Nanobody substitutions against an aspartyl protease

The target is an aspartyl protease from Eubacteriales.

Target sequence: MEKLIYKNGLLYTNVFLSHDGKEVIVEDVIIDTGAFHTIISPVFLEKLDTEVSLDDEIINAYGLGGGMCSSLRKRIDKIGIGGINIEDMRIDFGEIDPEDRVNGLIGLDFLKAAKIIIDIDENKIFLKD

Starting nanobody, numbered sequentially along the chain: EVQLVESGGGVVQPGGSLRLSCAASGFTSILFIDYWYRQAAGIERELIAAITDRGATKYVDSVKGRFTISRDNSENTMYLQMNSLRAEDTGLYYCARFSFYRDSRGRTLGVASWGQGTLVTVSS

Here is the predicted structure of the unmutated complex.
Amino acid sequence: MEKLIYKNGLLYTNVFLSHDGKEVIVEDVIIDTGAFHTIISPVFLEKLDTEVSLDDEIINAYGLGGGMCSSLRKRIDKIGIGGINIEDMRIDFGEIDPEDRVNGLIGLDFLKAAKIIIDIDENKIFLKD
Amino acid sequence: EVQLVESGGGVVQPGGSLRLSCAASGFTSILFIDYWYRQAAGIERELIAAITDRGATKYVDSVKGRFTISRDNSENTMYLQMNSLRAEDTGLYYCARFSFYRDSRGRTLGVASWGQGTLVTVSS
């Protein structure tokens, strides 16, 4: 069971990333059941101090405001919320919030793989038994 | 911001060779990766080779051993040496670069740049 932070009409959590022996905590990530692909701000890929990989994939997207922005879809060794971890998930690194209030969104790819139950009333997530 | 211009396409017989070039210009990137893609008629664009900013390379199986990707950082130009060409190698060849860069507000952003493509025709 992990507590979420309800603020600004959204449910926030911290996300743990691990890749190539490097680790980072991404703060201010929202839970977004309306998205399939989990996406994290590219600054956190930079903070992992990891190289672009030959298996990384360009994801073409329109940026907010109409600019030409793209994401890099990258396999990460581990992504987690609290004690709930998924290994070898492909997640996107790209722009989410031009105002930097949100550093990422957790989509259905993580939520379904981790078998998450979301309690909206008490702002919690936990595993389905 | 990053502009890519391909050159070197043409008509060649099976078993022949061509060398494609992709000249890049534009902003300074934090990290980048360069790609060659190709698109045959009626088929989705497919990745064929990649090279990282540090020089590591990858190829799809259908071109491995025949194609060599390389980059000259002093000229900001990427190359694809294509040997032992086959009819199925016919198509438009695109270079692409994915870059992370820092904007004027200090944010890290990703952008993909694509060239216009250069035609390779392998015909007997």
């Amino acid at each position: 069971m992990e507590k979420l932070i309800y603020k600004n009409g959204l449910l926030y959590t911290n996300v743990f990333l691990s890749h190539d022996g490097k680790e980072v905590i991404v703060e201010d990530v929202i839970i977004d059941t309306g998205a399939f692909h989990t996406i994290i701000s590219p600054v956190f890929l930079e903070k992992l101090d990891t190289e672009v990989s030959l298996d990384d994939e360009i994801i073409n997207a329109y940026g907010l405001g109409g600019g030409m922005c793209s994401s890099l879809r990258k396999r990460i060794d581990k992504i987690g919320i609290g004690g709930i971890n998924i290994e070898d998930m492909r997640i996107d690194f790209g722009e989410i919030d031009p105002e930097d209030r949100v550093n990422g969104l957790i989509g259905l790819d993580f939520l379904k793989a981790a078998k998450i139950i979301i309690d909206i009333d008490e702002n919690k997530i936990f595993l389905k038994d | 911001e990053v502009q890519l211009v391909e050159s070197g396409g043409g008509v060649v017989q099976p078993g022949g060779s061509l060398r494609l070039s992709c000249a890049a210009s534009g902003f300074t990137s934090i990290l980048f990766i360069d790609y060659w893609y190709r698109q045959a008629a009626g088929i989705e664009r497919e990745l064929i080779a990649a090279i990282t900013d540090r020089g590591a390379t990858k190829y799809v199986d259908s071109v491995k051993g025949r194609f060599t990707i390389s980059r000259d950082n002093s000229e900001n130009t990427m190359y694809l040496q294509m040997n032992s060409l086959r009819a199925e190698d016919t198509g438009l060849y695109y270079c692409a670069r994915f870059s992370f860069y820092r904007d004027s507000r200090g944010r890290t952003l990703g952008v993909a740049s694509w060239g216009q493509g250069t035609l390779v025709t392998v015909s007997s």

Every structure here, like every gain, loss or tie in binding, is computed rather than measured.

Is the effect on affinity of tryptophan in place of the binder's Phe98 positive, negative or null?

Result: Null, by prediction, so the parent sequence stands. In CDR3, phenylalanine lies against the target's Ile58, Ser70, Ser71 and Leu72. Tryptophan loses the serines but keeps Ile58 and Leu72, suggesting that these hydrophobic partners matter most.

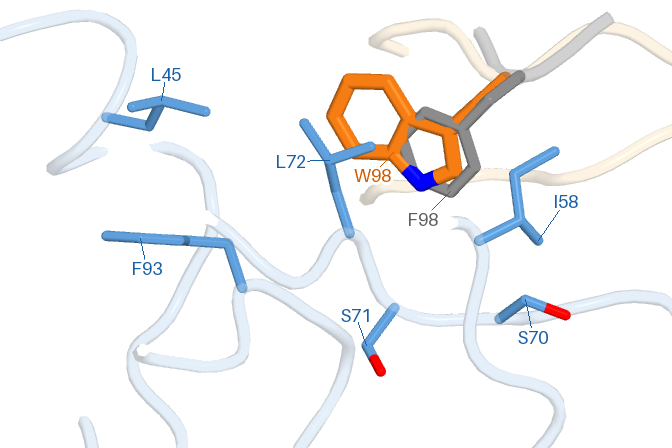
Tryptophan (orange) in place of Phe98 (gray), with target Ile58, Ser70, Ser71 and Leu72 (blue). These views use one predicted model apiece and draw its polar contacts as dashes; the text counts only contacts that most of the models share.

What are leucine in place of Phe100 and threonine in place of Gly110 together likely to do to binding?

Result: They are predicted to enhance it, and this mutant becomes the parent sequence. Leucine keeps the target's Pro42 and trades Leu45 and Leu72 for Glu46. Where glycine only grazed the target, threonine rests on Pro42 and hydrogen-bonds to the Ser70 backbone. Binder Phe98 and Arg107 lose contact with target Ser70 and Asp100, respectively. This comparison cannot credit either substitution alone.

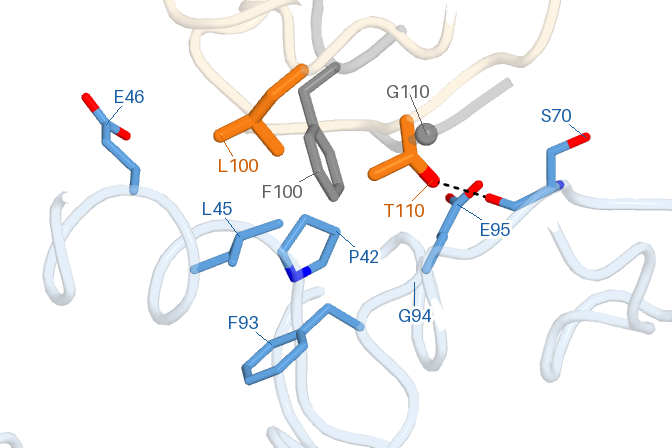
Leucine in place of Phe100 and threonine in place of Gly110, with target Pro42, Leu45, Glu46 and Ser70.

What verdict would you give tryptophan in place of Thr108?

Result: Unfavourable; predicted binding goes down, and threonine stays. Threonine sits against Pro42 and Val43 on a target helix, whereas tryptophan meets Val43 and Glu46. Its bulk may crowd its neighbours, since Glu46 loses its contact with binder Leu100 and its salt bridge with binder Arg102.

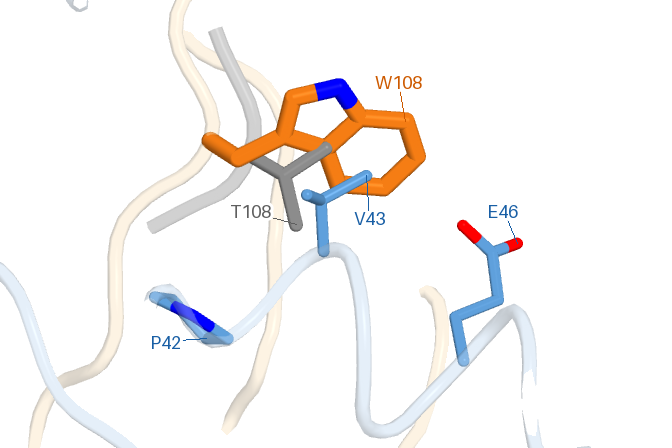
Tryptophan in place of Thr108, with target Pro42, Val43 and Glu46.

Up, down or flat: where does binding go with tyrosine in place of Phe98?

Result: Down, as modelled, so phenylalanine remains. Both rings touch the target's Ile58, Ser71 and Leu72. Binder Tyr35 gains a hydrogen bond to the target's Asp56 backbone, while Leu100 loses target Pro42. Tyrosine's hydroxyl may suit these hydrophobic surroundings poorly, though the contacts do not establish that.

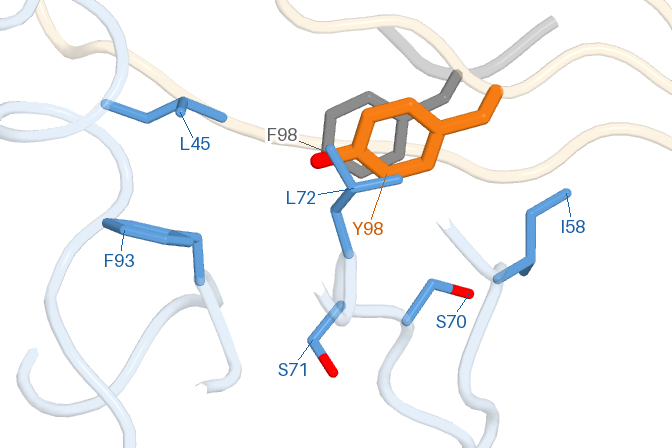
Tyrosine in place of Phe98, with target Ile58, Ser71 and Leu72.

How would tryptophan in place of Leu100 change the interaction?

Result: It is predicted to weaken it, and leucine is kept. Leucine fits against the target's Pro42 and Glu46. The mutant cannot be placed reliably on the target, so excess bulk is only a guess.

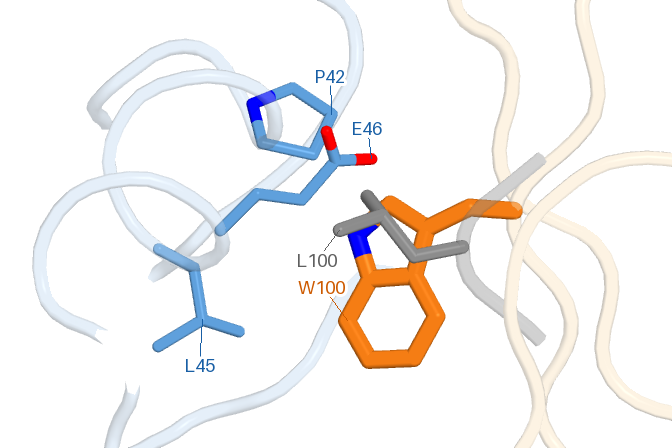
Tryptophan in place of Leu100, with target Pro42, Leu45 and Glu46.

Does arginine in place of Leu109 have a positive, negative or null effect on affinity?

Result: The computed effect is positive, and arginine joins the parent sequence. Leucine merely leans on the target's Glu95, while arginine forms a salt bridge with it. A positive charge plausibly suits this acidic loop better than a hydrocarbon does.

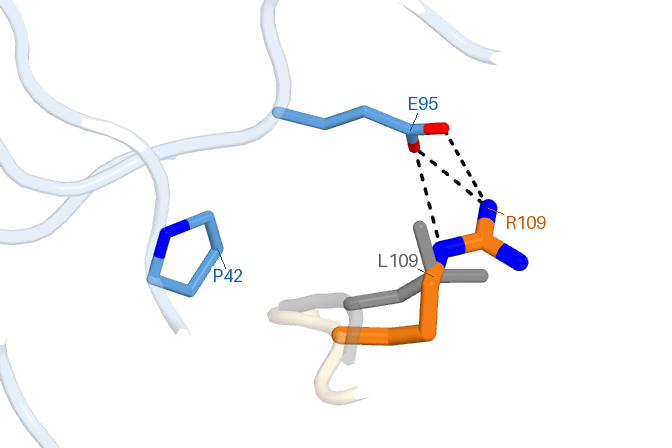
Arginine in place of Leu109, with target Pro42 and Glu95.

What is tryptophan in place of Arg109 likely to do to binding?

Result: Diminish it, the prediction says, so arginine stays. The ring touches target Glu95 but cannot form the salt bridge, and binder Ala112 loses target Ile58. This again points to charge as the useful property here.

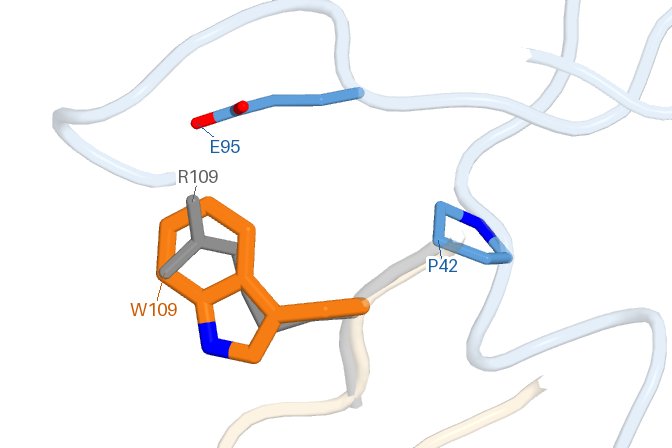
Tryptophan in place of Arg109, with target Pro42 and Glu95.

How would you judge phenylalanine in place of Thr52?

Result: Very unfavourable; modelled binding drops sharply, and threonine is retained. This CDR2 threonine nestles against the target's Val52 and Leu54. Phenylalanine exchanges Leu54 for Ser53, and binder Leu100 loses target Pro42. The ring may be too large to let the binder seat as before.

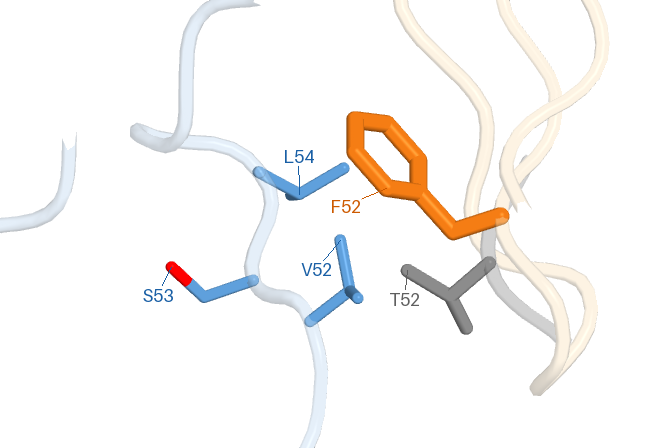
Phenylalanine in place of Thr52, with target Val52, Ser53 and Leu54.

With Arg109 now present, does tryptophan in place of Thr108 send binding up, send it down or leave it flat?

Result: Down again in the prediction, and the mutant is set aside. Here threonine touches the target's Pro42, Val43 and Glu46 and hydrogen-bonds to that glutamate. Tryptophan keeps only Val43, and binder Leu100 and Arg102 again lose Glu46, which supports the crowding explanation.

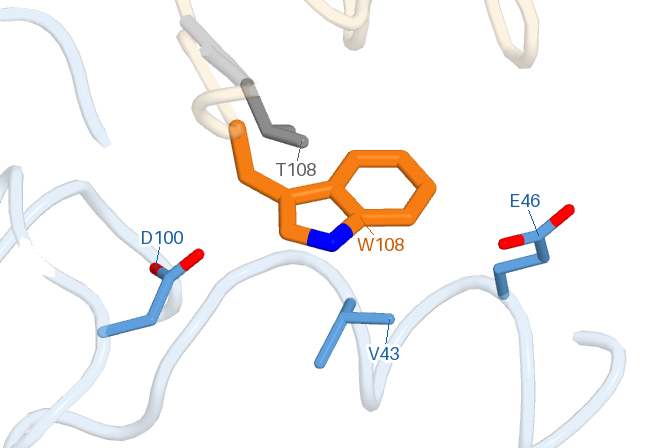
Tryptophan in place of Thr108, the old binder laid onto the new pose, with target Val43, Glu46 and Asp100.

How would tryptophan in place of Phe98 change the interaction in the current parent sequence?

Result: Little change is expected, so phenylalanine stays. Tryptophan holds the target's Ile58 and Leu72 and swaps Ser71 for Leu45. The site seems to accommodate the larger ring without rewarding it.

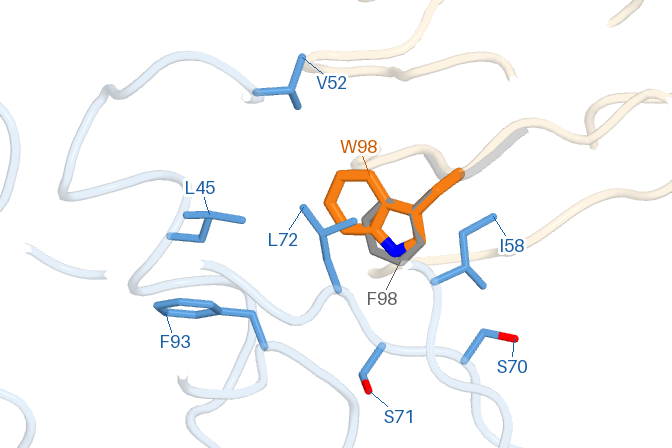
Tryptophan in place of Phe98, with target Leu45, Ile58, Ser71 and Leu72.

Is the effect of glycine in place of Thr110 positive, negative or null?

Result: Strongly positive for predicted affinity, making this the parent sequence. Threonine's contacts with target Pro42 and Ser70 give way to a hydrogen bond from the glycine backbone to target Glu95. Binder Arg109 adds a salt bridge to target Asp100, and Lys58 a hydrogen bond to the target's Leu54 backbone, although Thr108 loses Pro42. Glycine's flexibility may let CDR3 settle against the acidic loop. Because this restores the starting residue, the earlier paired gain probably came from Leu100, though position 109 has changed in between.

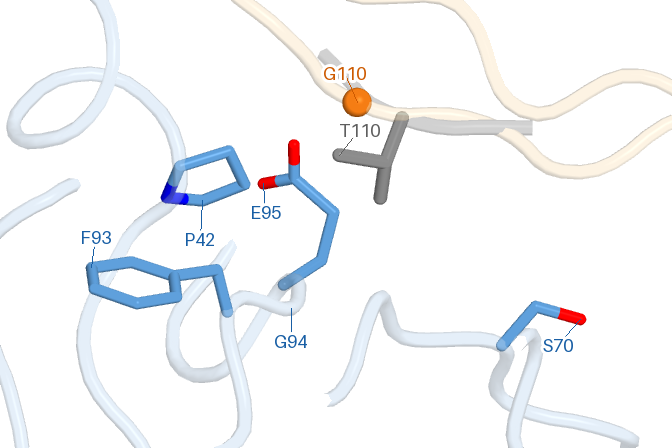
Glycine in place of Thr110, with target Pro42, Ser70 and Glu95.

What is asparagine in place of Arg54 likely to do to binding?

Result: Next to nothing, as computed, and arginine remains. Arginine forms a salt bridge with the target's Glu51, which asparagine scarcely reaches. That bridge apparently adds little, perhaps because water competes for the charges.

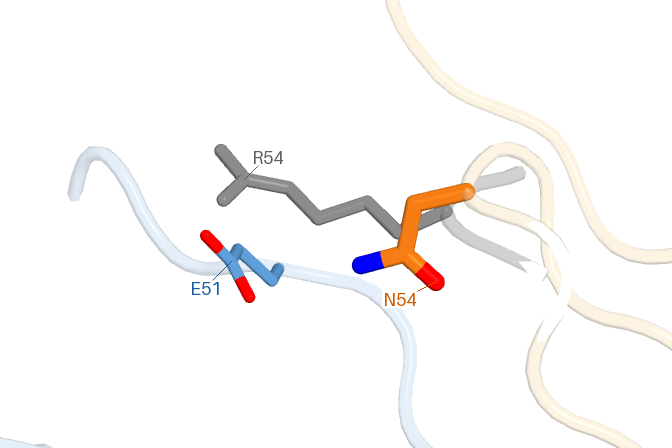
Asparagine in place of Arg54, with target Glu51.

What is your verdict on methionine in place of Ala96 together with isoleucine in place of Phe98?

Result: Very unfavourable; predicted binding falls steeply, and neither is kept. Alanine only brushes the target's Ile58, while phenylalanine covers Ile58, Ser71 and Leu72. The mutant yields no trustworthy arrangement, so contacts cannot explain the fall, and either substitution or both could be responsible.

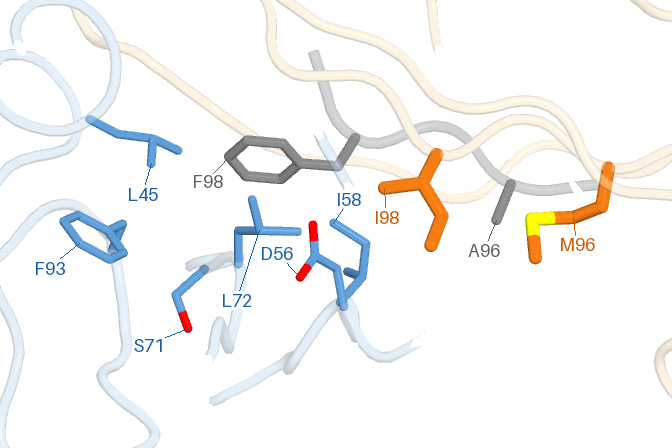
Methionine in place of Ala96 and isoleucine in place of Phe98, with target Asp56, Ile58, Ser71 and Leu72.

Up, down or flat: how does methionine in place of Ala56 affect binding?

Result: Flat, by prediction, leaving the parent sequence unchanged. Both side chains touch the target's Leu54, and the longer one finds no new partner.

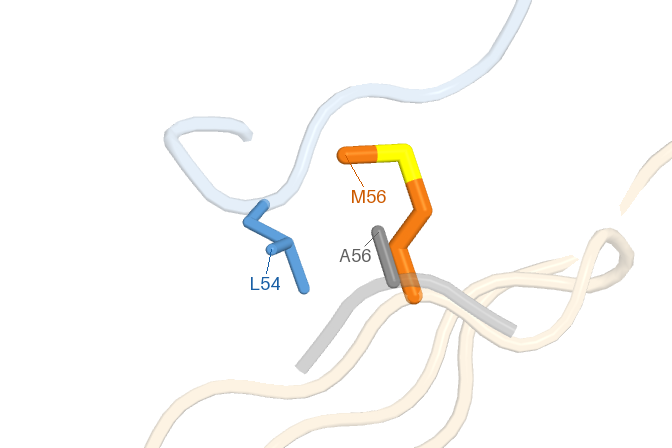
Methionine in place of Ala56, with target Leu54.

How would phenylalanine in place of Lys58 change the interaction?

Result: It is predicted to weaken it greatly, so lysine stays. Phenylalanine still touches the target's Leu54 but gives up the hydrogen bond to its backbone and the salt bridge with Asp55. Binder Arg109 also loses its bridge to target Asp100. Nonpolar contact seems a poor replacement for these polar links.

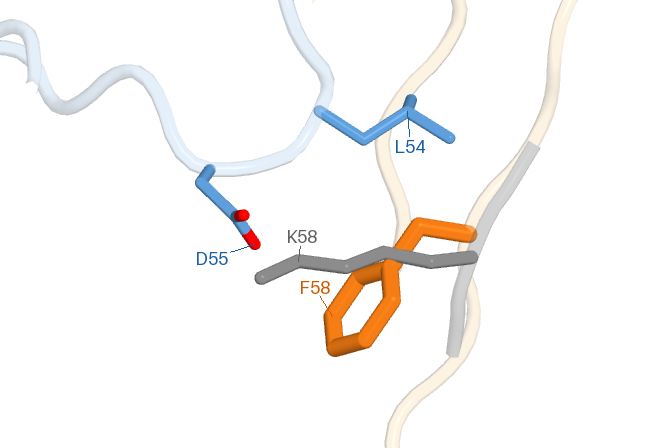
Phenylalanine in place of Lys58, with target Leu54 and Asp55.

Is arginine in place of Ile30 positive, negative or null for affinity?

Result: Strongly negative, as modelled, and isoleucine is kept. This CDR1 isoleucine hardly reaches the target's Glu46, whereas arginine forms a salt bridge with it. Yet binder Lys58 loses its hydrogen bond to target Leu54, and Leu100 loses target Pro42. The new bridge may come at the expense of the wider fit.

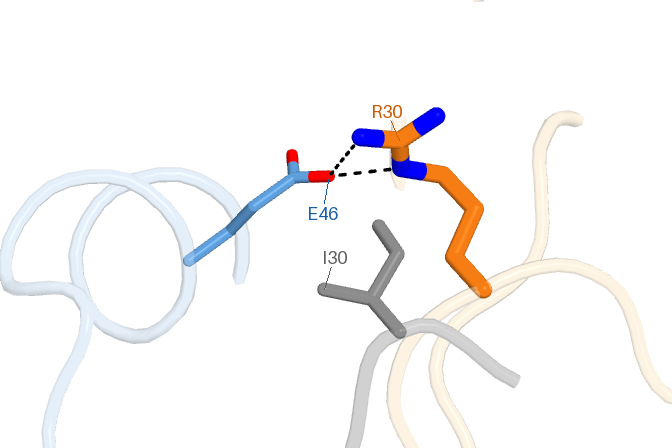
Arginine in place of Ile30, with target Glu46.

What is valine in place of Phe32 likely to do to binding?

Result: Diminish it severely, by prediction, so phenylalanine remains. Phenylalanine only skims the target's Val52 and valine makes no lasting contact, so direct contacts explain little. Binder Lys58 and Gly110 lose their hydrogen bonds to target Leu54 and Glu95, suggesting that the ring supports the shape of the binding loops.

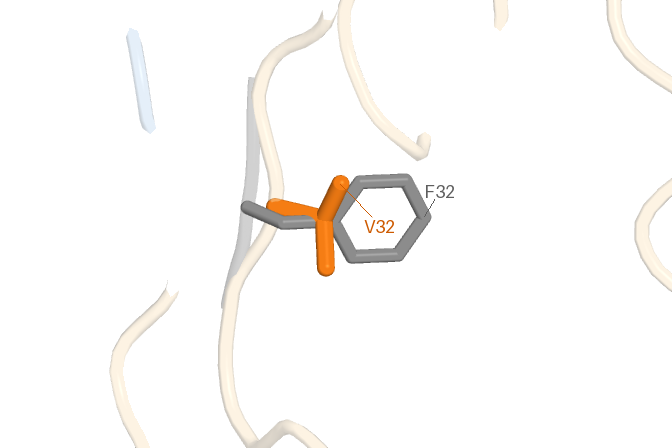
Valine in place of Phe32, with no target residue near enough to draw.

The best design overall carries leucine in place of Phe100 and arginine in place of Leu109, and is predicted to bind far better than the start, with a confidently modelled interface.

Its sequence: EVQLVESGGGVVQPGGSLRLSCAASGFTSILFIDYWYRQAAGIERELIAAITDRGATKYVDSVKGRFTISRDNSENTMYLQMNSLRAEDTGLYYCARFSLYRDSRGRTRGVASWGQGTLVTVSS

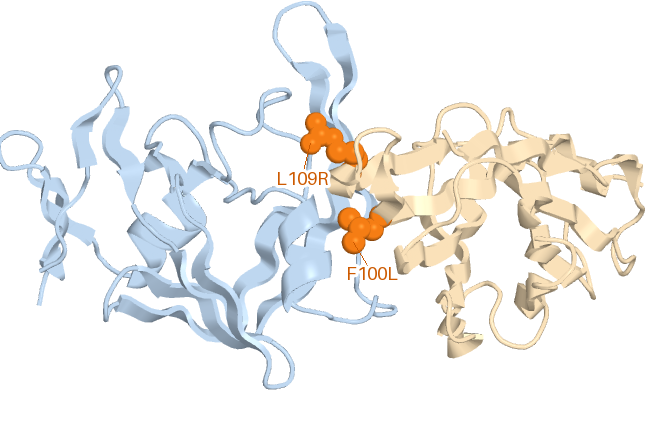
The final complex, with the target pale blue, the binder pale orange, and binder Leu100 and Arg109 as orange spheres.

So what does this target want? The predictions favour positive charge at binder position 109, facing target Glu95 and Asp100, and lysine at 58, facing Leu54 and Asp55. They favour phenylalanine or tryptophan at 98 against target Ile58 and Leu72. Along the target helix they favour leucine at 100 and threonine at 108, with binder Arg102 free to pair with Glu46. Compact threonine at 52, glycine at 110 and phenylalanine at 32 are worth keeping, while positions 54 and 56 tolerate the substitutions tried.

The same predictions argue against tryptophan at binder positions 100, 108 or 109, phenylalanine at 52 or 58, tyrosine at 98, and methionine at 96 combined with isoleucine at 98. They also disfavour arginine at 30: even on this acidic surface, a new salt bridge seems to help only when the rest of the interface holds.